# Mutating a minibinder against a carbon-nitrogen family hydrolase

The target was a carbon-nitrogen family hydrolase from the Terrabacteria group. The site considered here combined a surface of helices with neighboring strands and a loop, mostly from near the C-terminus.

Target sequence: MIRIACAQLHLTKDMEENYHKALLYLHKAKLAGAQLVCFPEGQLSEYTPQYAGLPKENIAIALDHPYIKGFCHACRNEGIIGVFSLTLTWDAQIYSTMMVIDETGCIKAIARKNHIVRAPHFYEQDYFTPGDDGFIVVPTSAGNIGLIVCFDRHYPESFRTLALKGADVAITAVANETTEPLEIFQWELRIPAFQNSFYTVMVNRTGREGVMDFCGQSLVAAPDGTLTALAGVEEELLLANMDYEKSKILRNEKQYLSLRRRDMFEL

Starting minibinder, 71 residues: MFDRDTIRLTEKEINKILNSEDFKEFLKEAKEIAKSTEDEDEQFEIIHDLIFAYLRNEDFEEVLRAIREKR

In silico complex, binder last:
């Protein structure tokens, strides 16, 4: 039995404020008995891609930034695994990422967003370089964690790839707006959980940021496709217990992965 | 003065802490204490240890002594 916490947060332009909020929610997650805590897409800043062509350096930090060292220190001090979503700089390139820091303060993995959209209020191509490392599964004391950054979840191949790589849970950090199809967003997590016999988690931001109003409603879906937990529309630390033995039993019973006819798929 | 070990941290309480003059003043003090070292990474380590002591209502002098002895 693994307890996950999803930090559904209102985020601002003030990176230091967002950083301290993340530390306080990490502590709250420890007090709640969670083994891991996850955070929304781009957690250190306002969702700047709502605007076209702004200075992208303002939302990015380097891998050696003191706040990353601070998250490492906090995870070690609390003895909790953190799944963060950070905008990172490498060699003048900027990536939207998810980062796993384990309970010893070690950075275990960084997954870069692969599918980068450009559409009204989602001008992400103006800010982010696409990743080229594919989809990552991270072994931890809290299970094998699959990472999906926001828009990558729209591709069924993303979840299936994580399942084939042995993920127990697929965690997606998102920035979902109230004008989007909320029912569809729930099914986008519930269907892959069912089809792959693993847990899926969506952690969202909430509240007004510039011209966008984020809807919260972070969730955890079980391997049978049912909702284990669903957050409201306001700031919340959403808690759920995940039983990976249930996932293993269903995977053996349903056989969706083992019966695949790979030679029949168009790739 | 609050007993941090017995206070539940609700979302409303977290926002109250973040916006409070008490916490802002504490952060200023923590940053001043951290200037005891020139290394920026060590400064953040000290600040983080002091933030956790603040949340747990621990003795700051003992936390500082432990930090100094590690060096």
């Amino acid at each position: 039995m693994i307890r996950i916490a999803c930090a559904q947060l209102h985020l601002t332009k003030d990176m230091e404020e967002n950083y301290h909020k993340a530390l306080l929610y990490l502590h709250k997650a420890k007090l709640a008995g969670a083994q891991l805590v996850c955070f929304p897409e781009g957690q250190l800043s306002e969702y700047t891609p709502q605007y076209a062509g702004l200075p992208k350096e303002n939302i990015a930090i380097a891998l050696d930034h003191p706040y990353i060292k601070g998250f490492c220190h906090a995870c070690r001090n609390e003895g909790i695994i953190g799944v963060f979503s950070l905008t990172l700089t490498w060699d003048a390139q900027i990536y939207s990422t998810m980062m796993v820091i384990d309970e010893t303060g070690c950075i275990k993995a960084i997954a870069r967003k692969n599918h980068i959209v450009r559409a009204p209020h989602f001008y992400e191509q103006d800010y982010f370089t696409p990743g080229d490392d594919g989809f990552i599964v991270v072994p931890t004391s809290a299970g094998n964690i699959g990472l999906i950054v926001c828009f990558d979840r729209h591709y069924p191949e993303s979840f299936r790839t994580l399942a084939l790589k042995g993920a127990d849970v697929a965690i997606t950090a998102v920035a979902n707006e109230t004008t989007e199809p909320l029912e569809i967003f729930q099914w986008e997590l519930r269907i892959p959980a069912f089809q792959n016999s693993f847990y899926t988690v969506m952690v969202n931001r909430t509240g007004r940021e510039g011209v966008m109003d984020f809807c919260g409603q972070s969730l955890v879906a079980a391997p049978d496709g049912t909702l284990t937990a669903l957050a409201g529309v306001e700031e919340e630390l959403l808690l759920a217990n995940m039983d990976y033995e249930k996932s293993k039993i269903l995977r053996n019973e349903k056989q969706y992965l083992s019966l695949r006819r790979r030679d029949m798929f168009e790739l | 003065m609050f007993d941090r070990d017995t206070i539940r941290l609700t979302e409303k309480e977290i926002n109250k802490i973040l916006n409070s003059e008490d916490f802002k003043e504490f952060l200023k003090e923590a940053k001043e204490i951290a200037k005891s070292t020139e290394d920026e990474d060590e400064q953040f380590e000290i600040i983080h240890d002091l933030i956790f002591a603040y949340l747990r209502n621990e003795d700051f002098e003992e936390v500082l002594r432990a930090i100094r002895e590690k060096r």

All structures here were modeled, so every effect on binding is a prediction rather than a measurement. A script chose the binder mutations, and each variant was built on, and compared with, the best design so far. The starting design could not be placed on the target with confidence.

## 1. Glu11→Tyr and Leu27→Tyr

The variant with Glu11→Tyr in binder helix 1 and Leu27→Tyr in helix 2 was predicted to bind worse and was dropped. Aromatic rings replaced an acid and an aliphatic side chain, but neither design had a reliable pose, so contacts could not explain the loss.

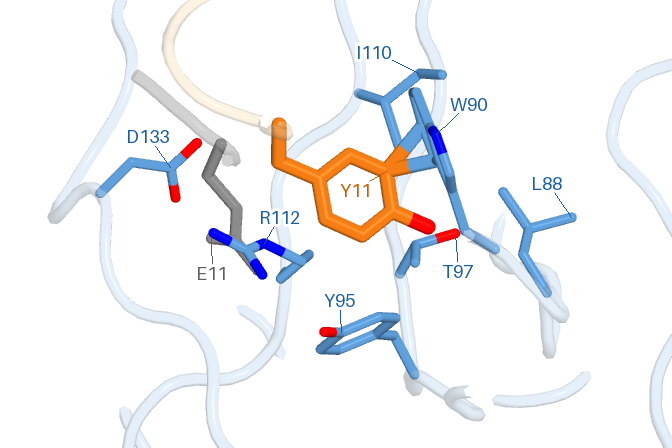
Glu11→Tyr, with the old side chain in gray overlaid on the new pose, the new one in orange, and target residues including Trp90, Tyr95 and Arg112 in blue. The close-ups each come from a single predicted structure, whose polar contacts are dashed; the text counts only contacts that most of the models share.

## 2. Glu11→Ser and Leu27→Pro

At the same positions, Glu11→Ser and Leu27→Pro were predicted to destabilize the complex, and the starting design stayed. Placement remained uncertain. Proline lacks the backbone NH that helices use for hydrogen bonding and may have disturbed helix 2, though its effect was not isolated.

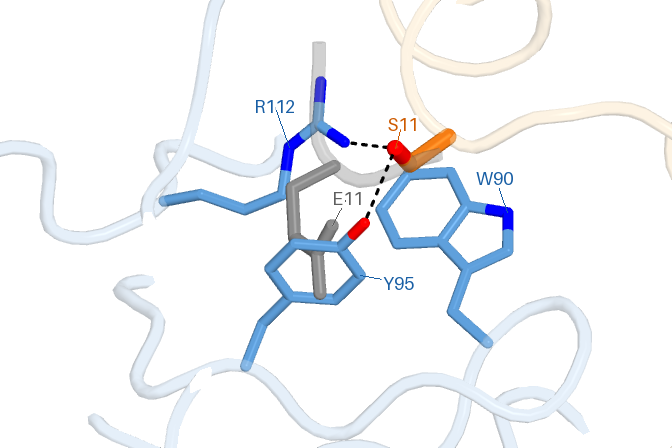
Glu11→Ser, overlaid on the new pose, with target Trp90, Tyr95 and Arg112.

## 3. Leu27→Gln and Arg56→Asn

Pairing Leu27→Gln with Arg56→Asn in helix 3 gave a variant predicted to bind worse, which was set aside. Neutral amides replaced a hydrophobic side chain and a positive one. Without a dependable pose, the cause remained open.

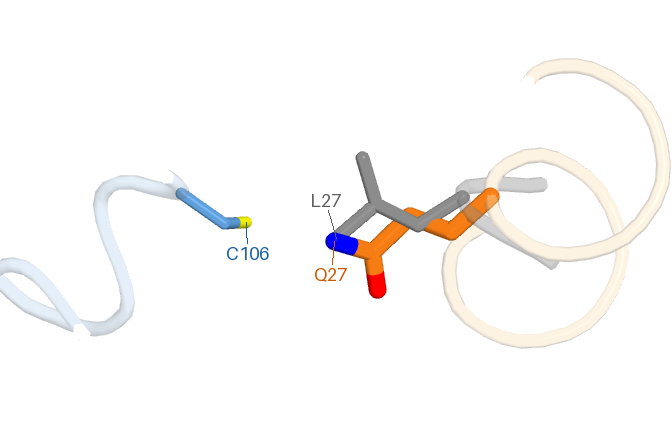
Leu27→Gln, overlaid on the new pose, with target Cys106.

## 4. Glu40→Phe and Ile51→Arg

Glu40→Phe and Ile51→Arg, both in helix 3, left predicted binding about the same and were not kept. Despite adding an aromatic ring and shifting the net charge in the positive direction, they produced no well-defined interface.

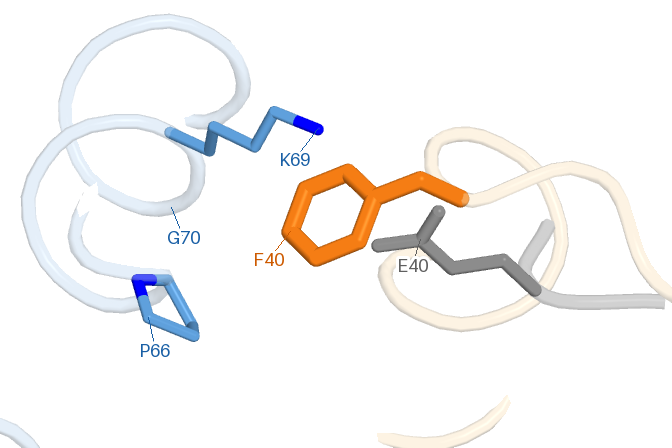
Glu40→Phe, overlaid on the new pose, with target Pro66, Lys69 and Gly70.

## 5. Ile17→Leu and Leu27→Trp

With Ile17→Leu in helix 1 and Leu27→Trp in helix 2, the binder was predicted to bind worse, so the starting design remained. The first mutation moved a side-chain branch and the second added considerable bulk. The pose was again too uncertain to interpret.

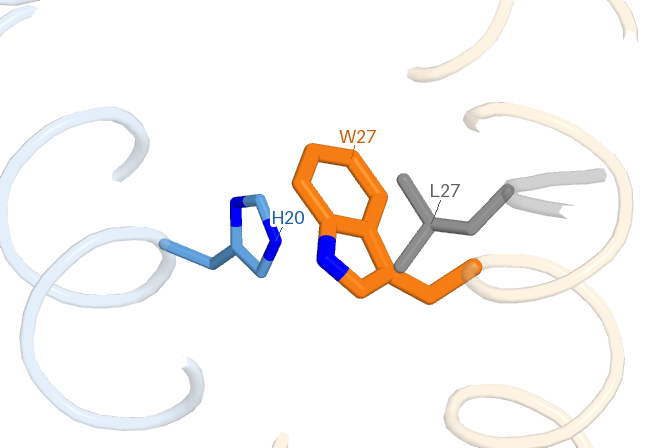
Leu27→Trp with target His20.

## 6. Ile7→Val and Phe23→Tyr

The variant carrying Ile7→Val in the binder's strand and Phe23→Tyr in helix 2 was predicted to bind far better and became the best design so far. A defined pose now emerged. Binder Val7 rested against target Leu237, and their backbones hydrogen-bonded, as neighboring strands do in a sheet. Binder Tyr23 lay against target His20 and hydrogen-bonded to it.

Tyrosine's hydroxyl allows a bond that phenylalanine cannot make, while valine keeps the beta-branching that suits a strand. Either mutation or both could have been responsible.

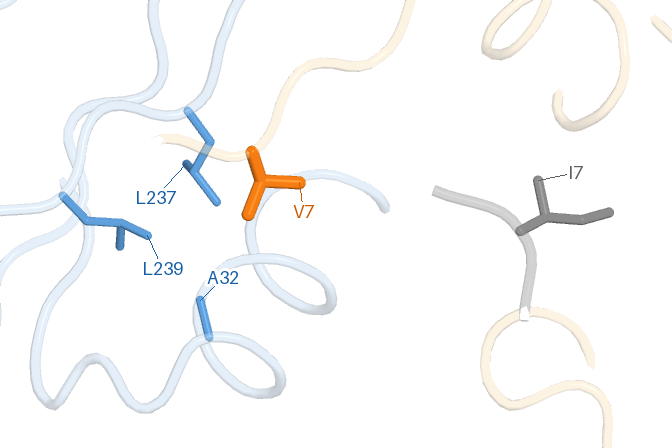
Ile7→Val, overlaid on the new pose, with target Ala32, Leu237 and Leu239.

## 7. Leu18→Glu and Glu45→Asp

Leu18→Glu in helix 1 and Glu45→Asp in helix 3 were predicted to destabilize the complex greatly and were discarded. Binder Leu18 had nestled against target His20 and Lys21. Glutamate formed a salt bridge with Lys21, but lost His20 and brought its negative charge near target Glu17.

Meanwhile, the shorter Asp45 lost the salt bridge from Glu45 to target Arg76, only grazing that residue, Lys69 and His73. Charge repulsion and reduced reach may both have contributed.

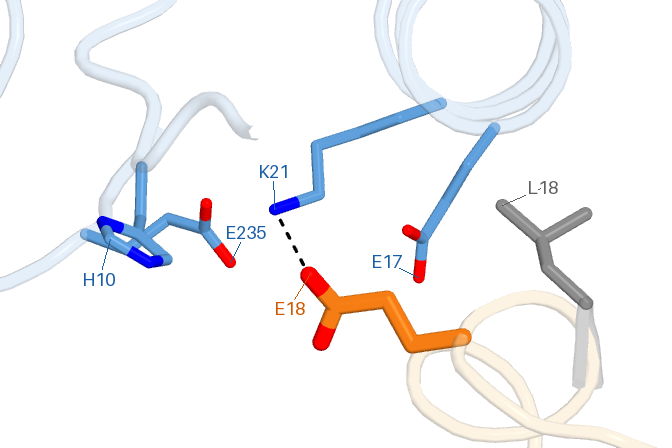
Leu18→Glu, overlaid on the new pose, with target His10, Glu17, Lys21 and Glu235.

## 8. Ile14→Val

Ile14→Val in helix 1 yielded a variant predicted to bind worse, so isoleucine stayed. Ile14 had contacted target Lys21 and Tyr25; valine kept these and added Leu24. Elsewhere, binder Arg8 switched its salt bridge from target Glu234 to Glu236, and binder Arg4 lost its bridge to Glu236. The smaller side chain may have buried less hydrophobic surface, but the local contacts offered no clear explanation.

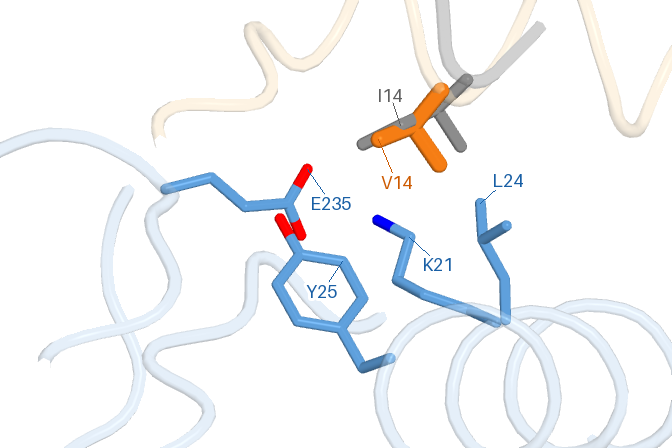
Ile14→Val with target Lys21, Leu24, Tyr25 and Glu235.

## 9. Glu11→Gly and Ile47→Tyr

Together, Glu11→Gly in helix 1 and Ile47→Tyr in helix 3 were predicted to stabilize the complex, and both were carried forward. Neither old residue had made a consistent target contact. The backbone of Gly11 now hydrogen-bonded to that of target Glu235, while Tyr47 brushed target His20.

The binder also shifted. Its Leu9 gained backbone pairing and packing with target Leu237, and its Ile14 reached target Leu24. In exchange, binder Arg4 and Asp5 lost their salt bridges to target Glu236 and Arg3, respectively, and Asp5 lost its backbone bond to target Leu239. Removing an acid near target Glu235 and Glu236 may have eased a closer approach, although neither mutation was tested alone.

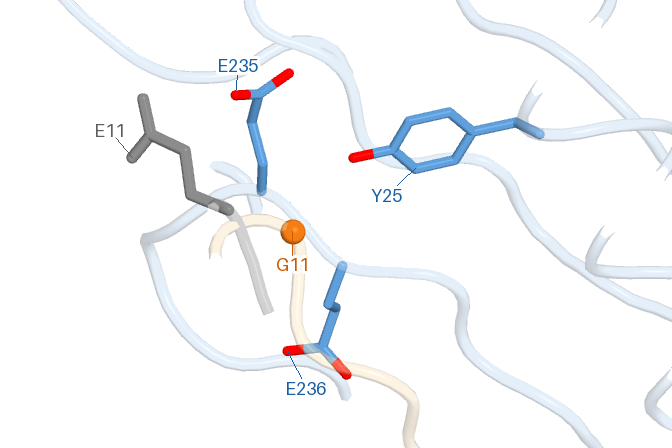
Glu11→Gly, overlaid on the new pose, with target Tyr25, Glu235 and Glu236.

## 10. Leu55→Ile

After Leu55→Ile in helix 3, the binder was predicted to bind far worse, and leucine was retained. Both isomers packed against target Leu24 and His27, but the backbone hydrogen bond to His27 disappeared, as did the bond from binder Asn15 to target Tyr25. Isoleucine branches closer to the backbone, which may have changed how the helix sat on the target.

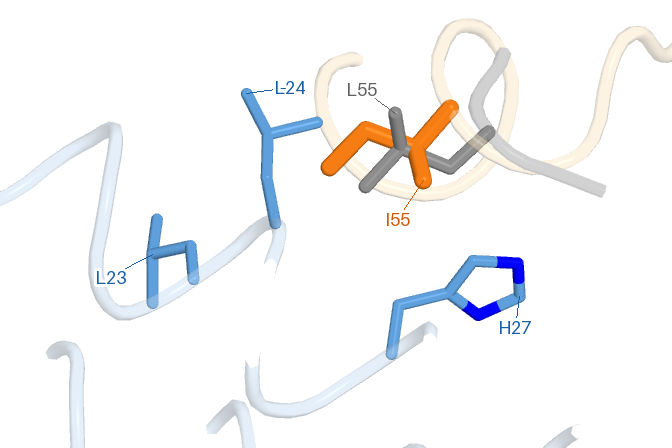
Leu55→Ile with target Leu23, Leu24 and His27.

## 11. Leu27→Ala

Leu27→Ala in helix 2 was predicted to destabilize the complex severely and was rejected. Leucine had leaned on target His20, whereas the alanine variant could not be placed reliably. A methyl group was probably too small to maintain that contact or to support the binder's own helix packing.

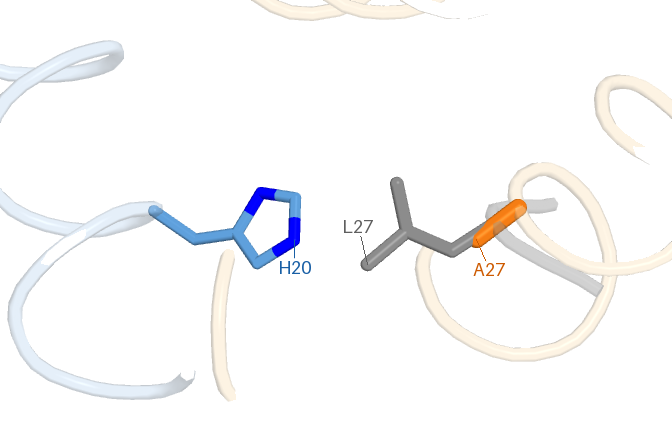
Leu27→Ala, overlaid on the earlier design's pose, with target His20.

## 12. Met1→Asn and Phe52→Trp

The variant combining Met1→Asn at the N-terminus with Phe52→Trp in helix 3 was predicted to bind far worse and was abandoned. Met1 had touched target Thr226, and Phe52 had sat among target Leu23, His27, Ala74, Asn77 and Glu78. Afterward, no dependable pose remained. Tryptophan may have been too large for that pocket, but a contribution from losing methionine could not be excluded.

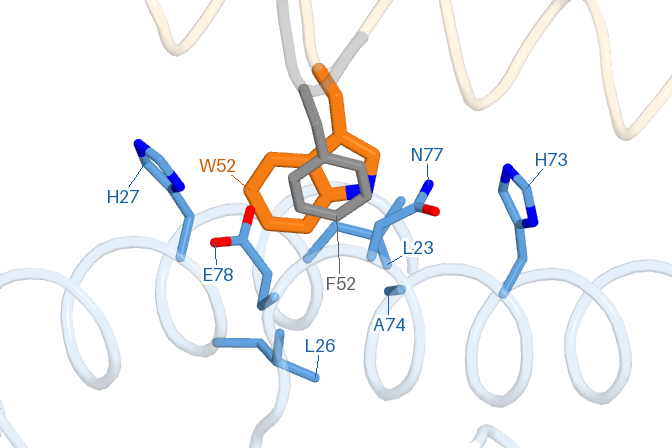
Phe52→Trp with target residues including Leu23, His27, Ala74, Asn77 and Glu78.

## 13. Leu9→Lys

Predicted binding was essentially unchanged by Leu9→Lys in the strand, and the mutation was not adopted. Leucine's packing and backbone bond with target Leu237 vanished, and lysine found no lasting partner. As the pose moved, binder Gly11 and Asn15 lost their hydrogen bonds to target Glu235 and Tyr25, respectively. However, binder Phe2 settled against target Arg3, Leu239 and Ala240, which may have offset those losses.

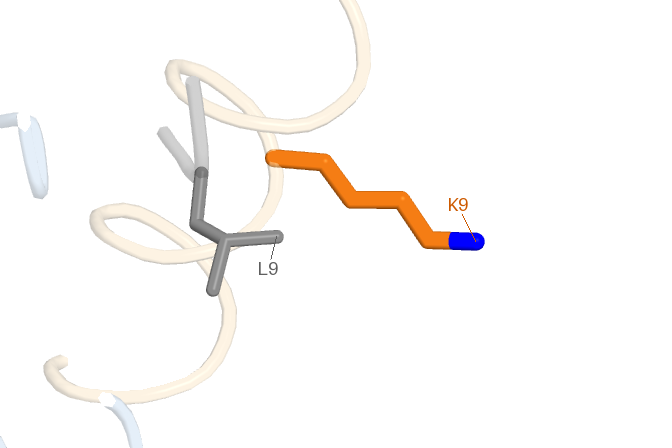
Leu9→Lys, overlaid on the new pose, with no target residue close enough to be drawn.

## 14. His48→Tyr

His48→Tyr in helix 3 produced a variant predicted to bind much worse, so histidine stayed. His48 had hydrogen-bonded to target Tyr19 while lying against target His73. With tyrosine, the binder's placement became uncertain. Tyrosine is also aromatic and can hydrogen-bond, so its greater length may have been the obstacle.

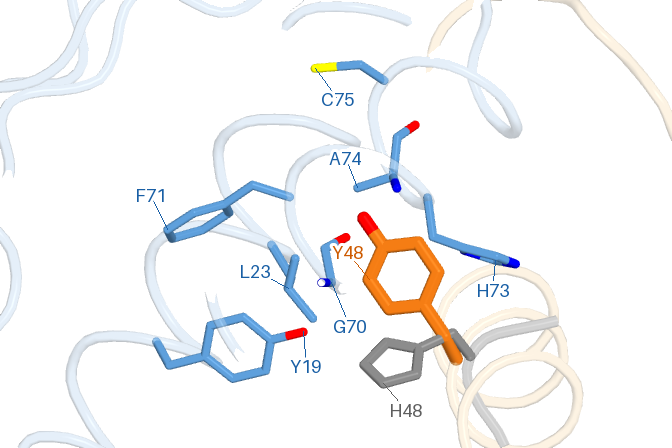
His48→Tyr, overlaid on the earlier design's pose, with target residues including Tyr19, Leu23, Gly70 and His73.

## 15. Leu27→Ile

The helix 2 mutation Leu27→Ile was predicted to destabilize the complex and was not kept. Isoleucine preserved the contact with target His20, binder Tyr23 regained a hydrogen bond to that histidine, and binder Ile51 reached target Leu23. These contacts did not explain the loss.

Every variant that replaced Leu27 fared worse, although only alanine and isoleucine were tried alone. Leucine's combination of size, shape and helix preference may have suited this position best.

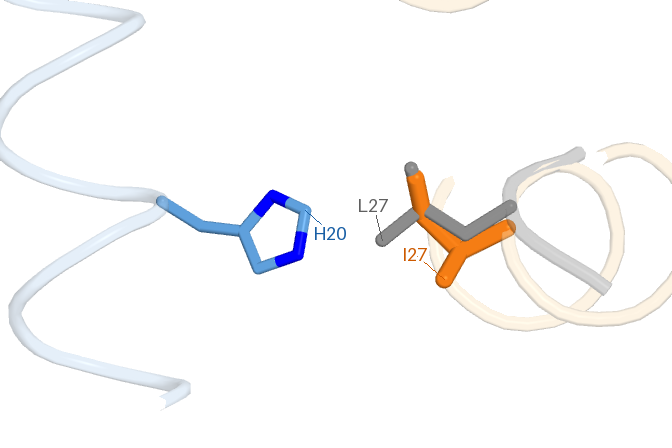
Leu27→Ile with target His20.

## 16. Asn15→Glu

With Asn15→Glu in helix 1, the variant was predicted to bind far worse and was dropped. The neutral amide had hydrogen-bonded to target Tyr25 and Glu235. Glutamate lost these bonds and placed a negative charge near target Glu17 and Glu235. Its new salt bridge to target Lys21, and a contact between binder Leu9 and target Lys28, apparently could not compensate. As at position 18, reaching the lysine meant approaching acidic neighbors too.

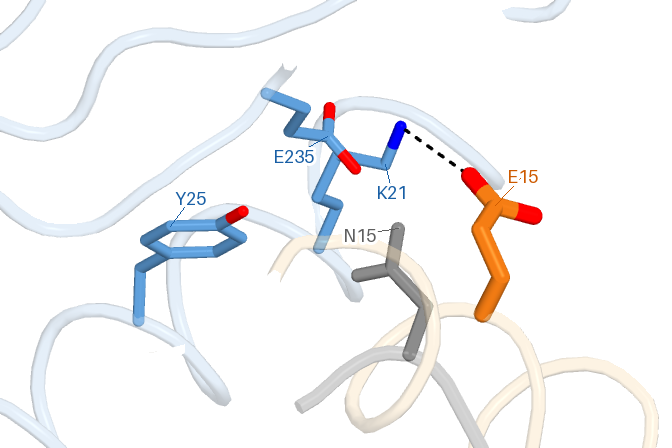
Asn15→Glu with target Lys21, Tyr25 and Glu235.

## 17. Thr10→Ser

Thr10→Ser in the strand was predicted to stabilize the complex, and this variant became the best design so far. Threonine had only skimmed target Glu235 and Glu236, and serine merely grazed Glu235. The gains lay nearby: binder Arg8 packed against target Leu238, binder Leu9 against target Leu239, and binder Asn15 against target Tyr25. Removing a methyl group may have let these neighbors settle closer.

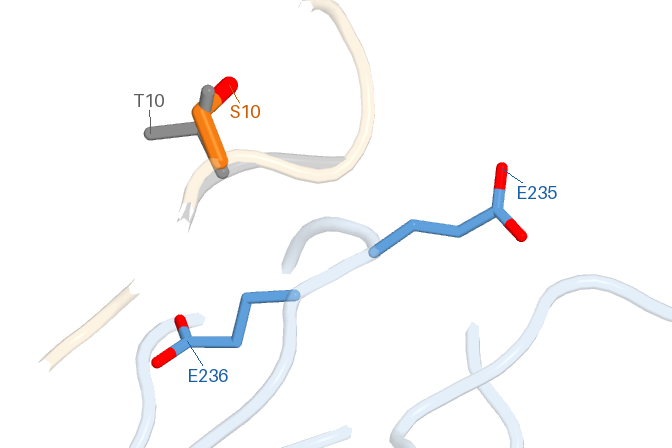
Thr10→Ser with target Glu235 and Glu236.

## 18. His48→Asp

The helix 3 variant His48→Asp was predicted to bind far worse and was discarded. Aspartate still hydrogen-bonded to target Tyr19, but packed against it instead of His73. Binder Leu27 lost contact with target His20, binder Phe44 with target Lys69, and binder Glu45 lost its salt bridge to target Arg76. Taken with the tyrosine result, this suggested that histidine's compact ring mattered beyond its ability to hydrogen-bond.

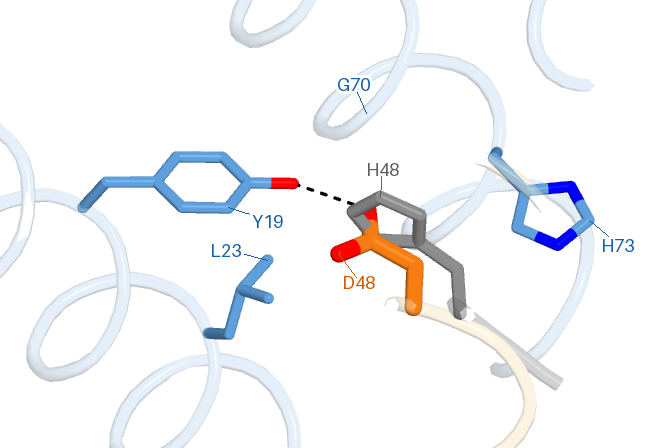
His48→Asp with target Tyr19, Leu23, Gly70 and His73.

## The resulting design

The best design overall was variant 17, which carried Ile7→Val, Thr10→Ser, Glu11→Gly, Phe23→Tyr and Ile47→Tyr. It was predicted to bind far better than the starting design, with a confidently modeled interface.

Final sequence: MFDRDTVRLSGKEINKILNSEDYKEFLKEAKEIAKSTEDEDEQFEIYHDLIFAYLRNEDFEEVLRAIREKR

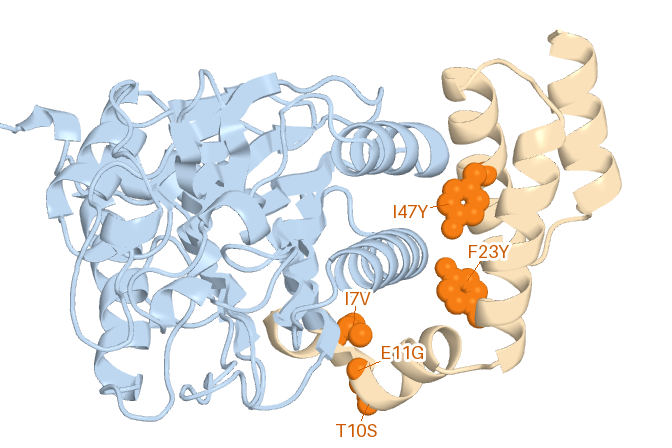
The whole final complex, with the target in pale blue, the binder in pale orange, and side chains that differ from the start as orange spheres.

## What this target wants from a binder

The predictions favored a binder that paired its backbone with the target's C-terminal strand and adjoining loop. Binder Val7, Leu9 and Gly11 bonded to target Leu239, Leu237 and Glu235, respectively, while binder Arg8 formed a salt bridge with target Glu236. Small residues at positions 10 and 11 accompanied improvements, though only serine's effect was isolated. Position 9 tolerated lysine with a change of pose.

Against the target helix spanning His20 to Lys28, the models favored hydrophobic side chains at binder positions 14, 17, 18, 27 and 55, and a neutral hydrogen-bonding amide at 15. Binder Tyr47 also met target His20, whereas Tyr23 was not among the final contacts.

Along binder helix 3, they favored histidine at 48 beside target Tyr19 and His73, and phenylalanine at 52 in the pocket by target Leu23 and Ala74. Binder Phe44 added packing and Asp49 added hydrogen bonds. Around these, binder Lys31, Asp41, Glu45 and Arg56 complemented the charges of target Glu16, Lys69, Arg76 and Glu78, respectively.

The predictions argued against an acid at binder position 15, smaller side chains at 14 or 27, and tyrosine or aspartate at 48. Less certainly, because they came in paired mutations, they disfavored glutamate at 18, aspartate at 45 and tryptophan at 52. Even exchanging leucine for isoleucine at 27 or 55 weakened predicted binding, suggesting that a hydrophobic side chain also needed a matching shape.